Mutations in a minibinder against a PadR domain

The binder covered a surface made of a helical patch, a neighbouring pair of strands and a loop rich in proline and arginine. This surface belonged to the target, a transcription regulator PadR N-terminal domain-containing protein from Actinomycetes. All structures and outcomes here were computed predictions, with no experimental check.

Target sequence: MAANANGPKGTPQTVAVLRALLDSSTGEMYGTEICAAAGLASGTIHPILARLEGLGWLDSRWEDINPQERGRPRRRYYSLSTQGAESARVLVEQADERRARLQAMRPGLAGGAI

Starting binder, 85 residues: MKKKLSNKERAKKLKEMFEKIKKEYFGGGDGNPYVKKYKKIKKEMVEYAKTHSAEEVFKKLDKKLNKAIPDSFSMLTEMYKVLNQ

Co-folded model of the target and the binder:
């Protein structure tokens, strides 16, 4: 399968990052926004972003500000590339199917809604 | 014996990345109020890198930059790439 040959692993952390980007209302996010949406610490996300960007799944841009006037560094914003969005949907879907399969195997443990 | 990137060589690459980030994130000049803290961290961390692993260096960088410099996330991602290449 093409997605398994060259894609990142569908670890829960990677899926959370991709889901956050897929759900983004503006289409792009600064790293701390990704951390908040994914429920992950900033230290966990750096390897994930570096890998996804290296695979061509992410595009990024620098904020258009003058750092000296604003008194802070420029932020880098991330978005899914066209390839990345298509691939991310597949990877997230596979993870959701795997999760659903596991819940079906253990309905009393996973599905108890009391 | 095959040559591998030593801690000293990694420290040099980290130093070069600190200089590149200074240009990209602070605009190259010294007018940004956080440049002094940034330069101090560079000196400390380049020295630390000569005797510590990439993992140890990044953990300390993450802590120091997040504490001292607002919006440090993006520069930490770039430093992660350098330390793990």

The binder's fourth helix lay across the helical patch around target H46 and reached target W62 and R76 on the strands. The end of its first helix and the loop after it met the target stretch from P67 to R74. Each design was made from the baseline, meaning the best binder up to that point, and compared with it.

The first design combined S74L and Y80V in the fourth helix. Binder S74 had rested against target W62 and R76 and hydrogen bonded to the R76 backbone, while binder Y80 had covered target H46 and P47. With both mutations, the predicted hold on the target loosened greatly. No reliable bound arrangement emerged, so there were no new contacts to interpret. Leucine cannot make serine's side-chain hydrogen bond and valine has less reach than tyrosine, so either could have contributed.

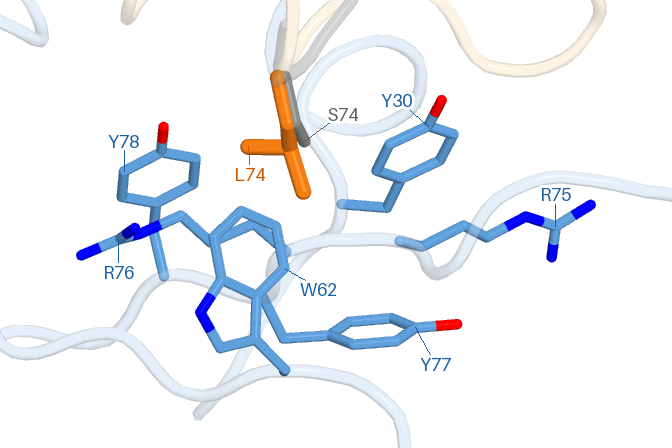
Binder S74L, with the variant laid onto the earlier pose, showing the old side chain in gray, the new one in orange and target W62, R75, R76 and Y78 in blue. Only one of the repeated predictions is pictured each time, with dashes for its possible hydrogen bonds; only those that persist from model to model count as bonds in the text.

Y25H in the first helix was paired with P33I in the following loop. Binder Y25 had touched target W62 and P73, and binder P33 had touched target G71. Predicted binding strength seemed level with the baseline, and the starting sequence stayed. H25 lay against target W62 and R74, I33 found no steady partner, and binder F73 lost contact with target Y30 and T32. Histidine may have been an adequate substitute for the tyrosine ring.

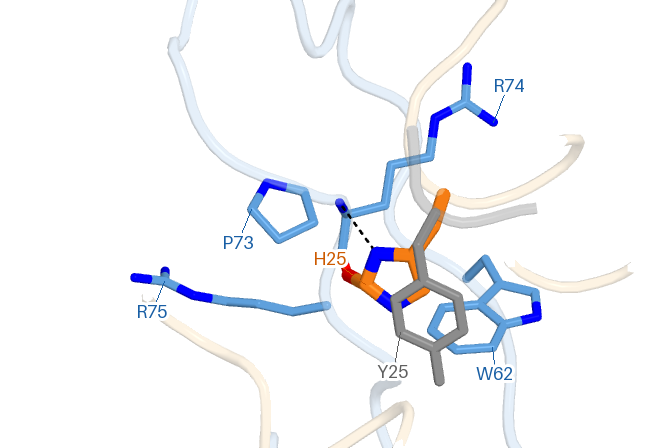
Binder Y25H beside target W62, P73, R74 and R75.

E78D shortened an acidic side chain in the fourth helix that had formed a salt bridge with target R76. The prediction marked this as probably a better binder, and it became the baseline. D78 kept the bridge, although it sat near the like charge of target E53. Elsewhere, binder E24 gained contact with target W62 and binder N32 with target R72, while binder Y25 and F73 lost some packing. The shorter bridge may have seated the binder a little differently, outweighing any repulsion.

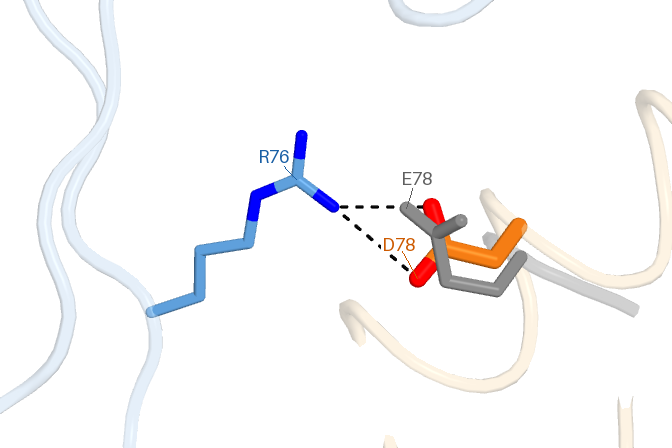
Binder E78D beside target R76.

F73Q replaced an aromatic residue of the fourth helix that had nestled among target G31, C35, S42, I45, H46 and L49. With this mutation, the design ranked above the baseline in predicted binding and was carried forward. Q73 still touched target G31, C35 and H46, and its backbone hydrogen bonded to H46. Binder D62 gained hydrogen bonds to target S42 and H46, and binder N66 to target S42, though binder D71 lost its salt bridge with target R72. A slimmer, polar side chain plausibly let neighbouring polar groups approach, repaying the lost hydrophobic contact.

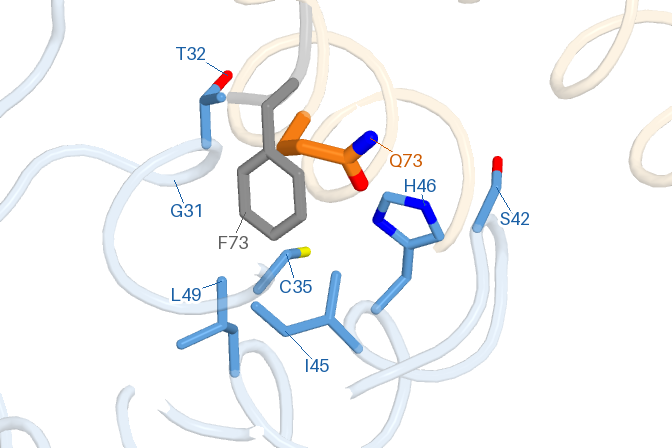
Binder F73Q among target G31, C35, S42, I45, H46 and L49.

P33E and D71G altered two binder loops. P33 had touched target G71, while D71 had lain against target Y30 and R75, with a hydrogen bond to target T32 and a salt bridge to R75. The pair rendered the binder far less potent in predicted binding and was dropped. E33 made no lasting contact, and the new glycine only grazed target T32. Losing the aspartate's interactions was a likely cost, and both mutations could have made the loops floppier, but their effects were not separated.

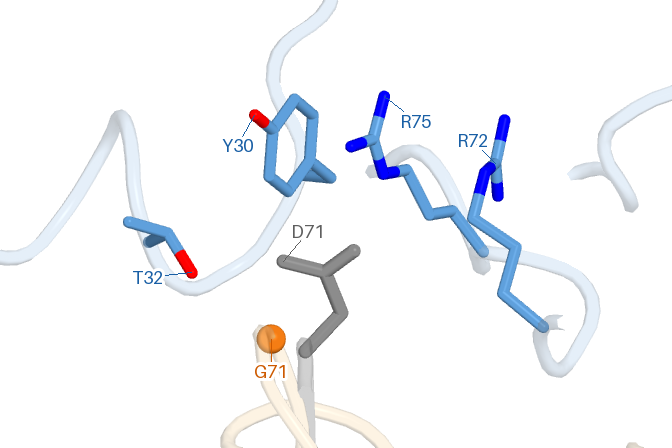
Binder D71G beside target Y30, T32, R72 and R75.

N32M changed a binder loop residue that had hydrogen bonded to the backbone of target P67 and R72 and leaned on R72. The modelled hold on the target was essentially unchanged, so the baseline stood. M32 lay along target P67, G71 and R72, while binder P33 lost its contact with target G71. Nonpolar contact apparently made up for the missing hydrogen bonds.

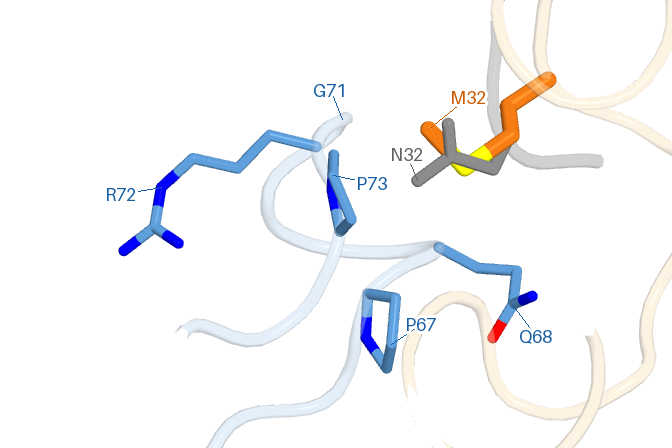
Binder N32M beside target P67, Q68, G71, R72 and P73.

G31H added a side chain in the same binder loop, where glycine had only brushed target Q68. Computed binding strength seemed on a par with the baseline, and the mutation was not kept. Histidine also did no more than brush target Q68, suggesting that this position lay at the fringe of the interface.

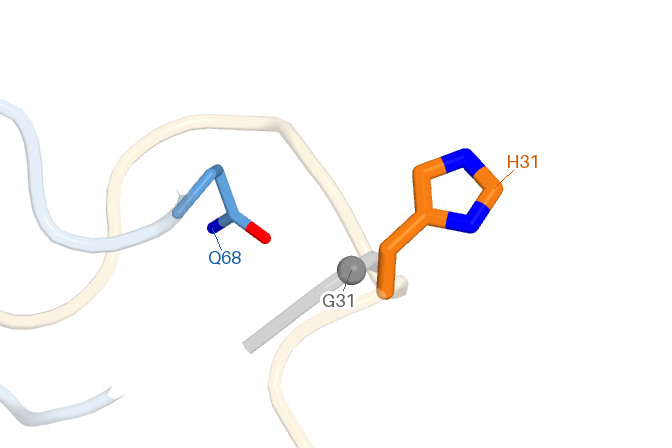
Binder G31H beside target Q68.

Y80H put a smaller ring in the fourth helix, where tyrosine had spanned target H46, P47 and A50. The prediction pointed to a probably worse binder, and tyrosine stayed. H80 still met target H46 and P47 but no longer reached A50, although binder Q73 gained contact with target T32. The larger, less polar ring of tyrosine probably covered the proline and alanine surface better.

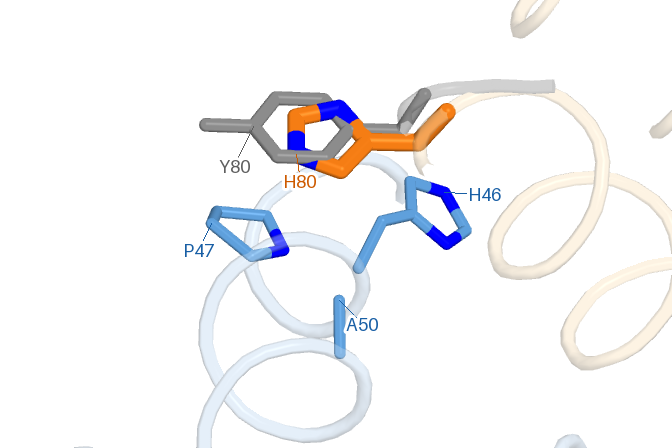
Binder Y80H beside target H46, P47 and A50.

N32M was then combined with S72A. Binder N32 had hydrogen bonded to the backbone of target P67 and R72, whereas binder S72, at the start of the fourth helix, had no steady target contact. The design ranked above the baseline in predicted binding, and both mutations were carried forward. M32 touched target P67, Q68 and R72, and A72 still had no steady partner. Binder Q73 gained a hydrogen bond to target S42, and binder S74 regained contact with target W62 and its bond to the R76 backbone. Binder F26, P33 and Y34 lost contacts with the target loop.

Because N32M alone had been neutral on the same baseline, the gain appeared to need S72A, either by itself or together with methionine. Alanine favors helices and may have settled the turn carrying binder Q73 and S74.

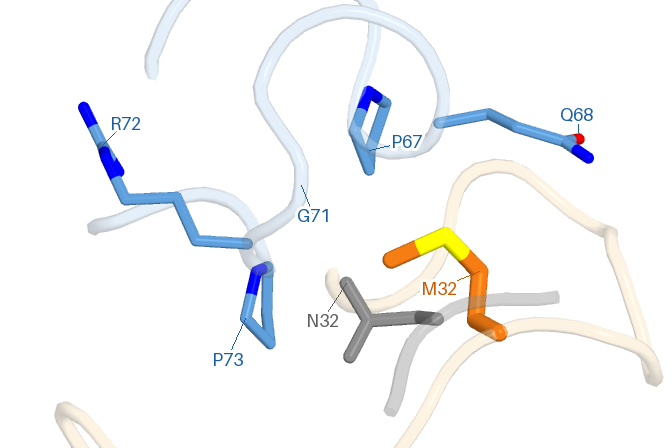
Binder N32M, made alongside S72A, with target P67, Q68, G71, R72 and P73.

K81N replaced a lysine in the fourth helix that had touched target A50 and formed a salt bridge with target E53. It left the binder neither more nor less potent in predicted binding and was not adopted. N81 made only glancing contact with either residue. The bridge may have been worth little, as is common for charge pairs exposed to water.

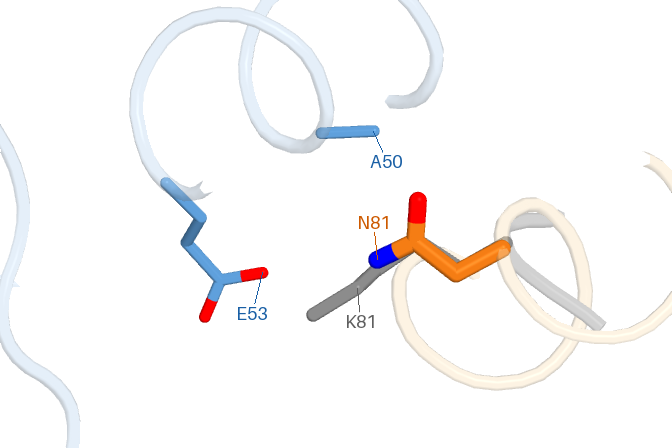
Binder K81N beside target A50 and E53.

S74I and L76S came together in the fourth helix. Binder S74 had sat against target W62, R75 and R76, bonded to the R76 backbone, and binder L76 had leaned on target H46. The predicted hold loosened sharply, and neither mutation was kept. I74 had no stable contact, S76 scarcely reached target H46, and binder Q73 lost its hydrogen bonds to target S42 and H46. As with the earlier leucine, a bulky residue at binder position 74 may not have fitted, but both designs carried a second mutation that could have been responsible.

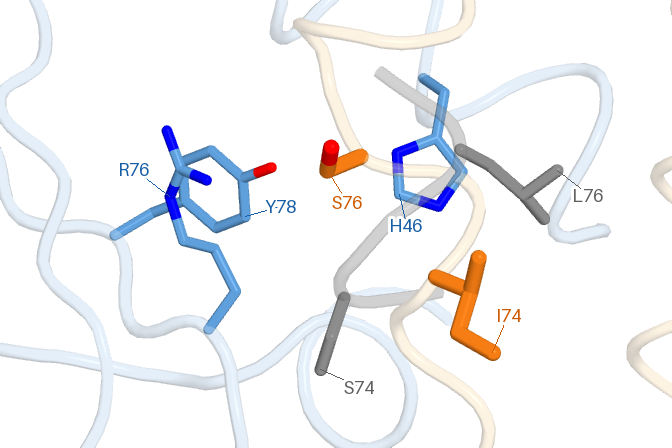
Binder S74I and L76S with target H46, R76 and Y78, the old binder laid onto the new pose.

M32F was paired with F58S in the third helix. Binder M32 had contacted target P67, Q68 and R72, and binder F58 had contacted target H46. Predicted binding strength seemed far lower than for the baseline, which was retained. F32 touched only target Q68, S58 had no steady partner, and binder Q73 lost its bond to target H46, although binder D62 gained one. Thinner packing at either mutated site could have explained the result.

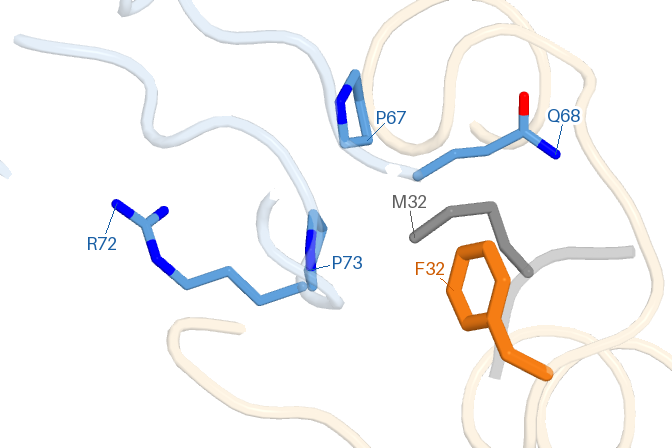
Binder M32F, made alongside F58S, with target P67, Q68, R72 and P73.

L76R introduced a positive charge where the binder's leucine had rested on target H46. By the prediction this was probably a much worse binder, and leucine stayed. The arginine still touched target H46, while binder T77 lost a hydrogen bond to target Y78. These small contact changes did not explain so large a drop. One possibility was the cost of partly burying a charge beside the histidine.

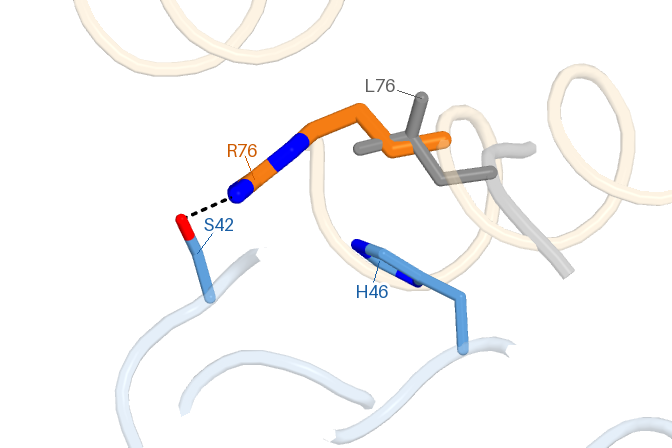
Binder L76R beside target S42 and H46.

G27I placed a branched side chain just after the binder's first helix, where glycine had lightly touched target P67 and R74. The design ranked below the baseline in predicted binding and was set aside. I27 settled against target P67, but binder E24 lost its backbone hydrogen bond to target R74 and binder M32 lost contact with target R72. Glycine may have allowed a turn that isoleucine could not easily adopt.

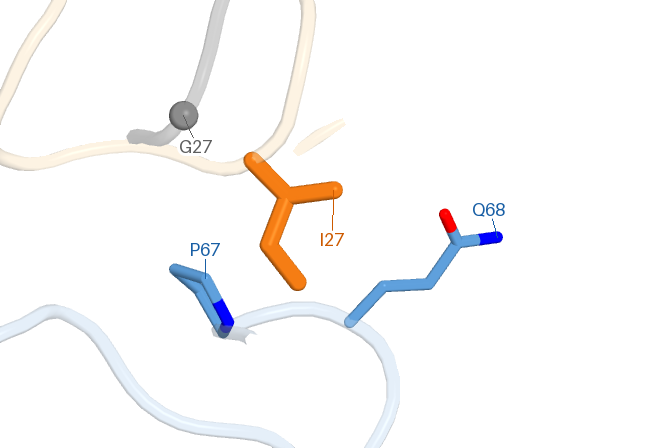
Binder G27I with target P67 and Q68, the old binder laid onto the new pose.

E24K in the first helix was combined with L76H. Binder E24 had touched target W62 and held target R74 through a salt bridge and a backbone hydrogen bond, while binder L76 had touched target H46. The mutations rendered the binder much less potent in predicted binding and were discarded. K24 kept the packing and backbone bond but lost the salt bridge. H76 touched and hydrogen bonded to target H46, yet binder Q73 and T77 each lost a bond to that residue. Charge reversal beside an arginine and disturbance around the histidine were both plausible causes.

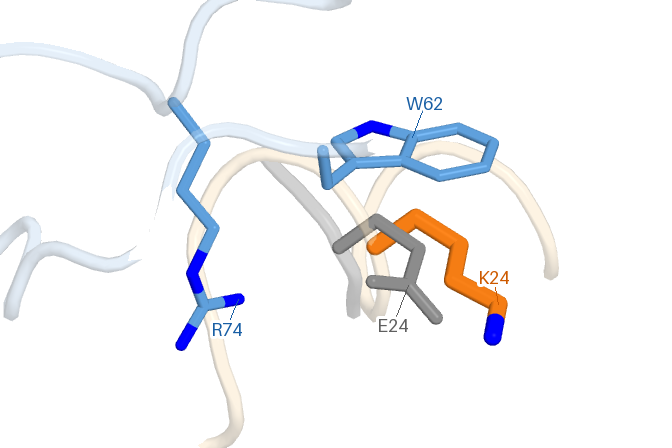
Binder E24K beside target W62 and R74.

M32F was also made alone, replacing the methionine that had lain along target P67, Q68 and R72. The modelled hold loosened greatly, and methionine stayed. F32 had no steady target contact. Other binder residues picked up contacts with the target loop, but binder Q73 lost its bond to target S42 and binder S74 its contact with target W62. A rigid ring probably could not fit where the smaller asparagine and the flexible methionine had. This mutation was thus enough for a large loss without F58S, whose own effect remained unknown.

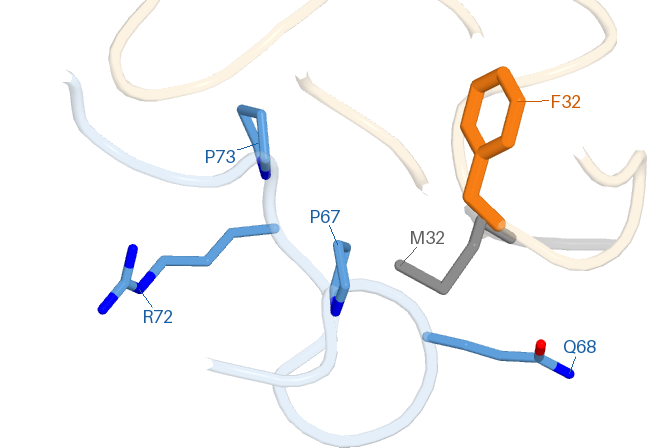
Binder M32F beside target P67, Q68, R72 and P73.

F26M changed a residue at the end of the first helix that had only skimmed target P67 and P73. Predicted binding strength seemed level with the baseline, which stayed in place. M26 lightly touched target P67, and binder K23 gained a backbone hydrogen bond to target R74. Neither side chain at binder position 26 appeared to contribute much.

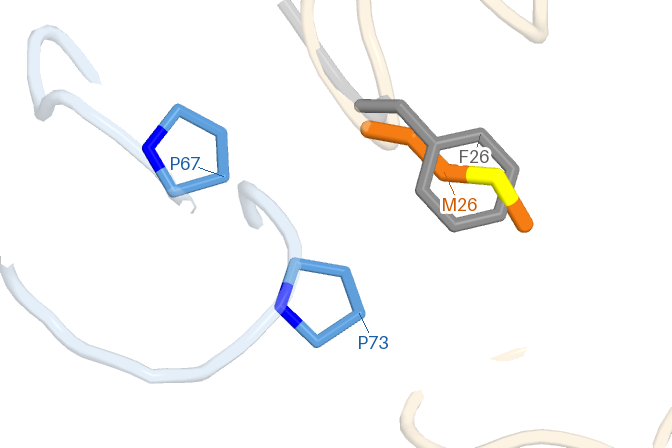
Binder F26M beside target P67 and P73.

The best design overall carried N32M, S72A, F73Q and E78D. It ranked far above the starting binder in predicted binding, and its interface was modelled with confidence.

Final sequence: MKKKLSNKERAKKLKEMFEKIKKEYFGGGDGMPYVKKYKKIKKEMVEYAKTHSAEEVFKKLDKKLNKAIPDAQSMLTDMYKVLNQ

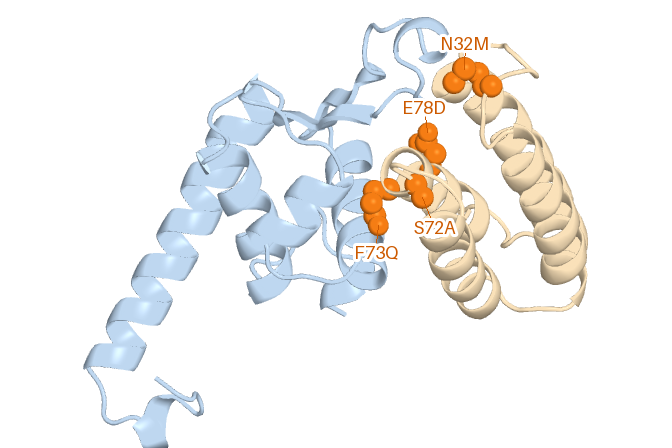
The whole final complex, with the target in pale blue, the binder in pale orange and the side chains that differ from the start as orange spheres.

Overall, the predictions favored a binder whose fourth helix met the patch around target H46 with both hydrogen bonds and nonpolar packing. On the binder, that meant glutamine over phenylalanine at 73, leucine at 76 and a large ring at 80, supported by T77 and by F58 and D62 from the third helix. Alanine at binder position 72 helped, at least alongside M32, without steady target contact. Toward the strands and loop, the favored design kept a small hydrogen-bonding serine at 74 and set binder E24, D71 and D78 against target R74, R75 and R76 respectively, with aspartate preferred to glutamate at 78. The binder's first loop did best with glycine at 27 and accepted asparagine or methionine at 32.

The predictions disfavored phenylalanine at binder position 32, isoleucine at 27, arginine at 76 and histidine at 80. Designs with a bulky residue at 74, a polar one at 76 or no acid at 24 or 71 also fared poorly, though that evidence came only from paired mutations. Binder positions 25, 26, 31 and 81 tolerated the substitutions tried, with no predicted gain.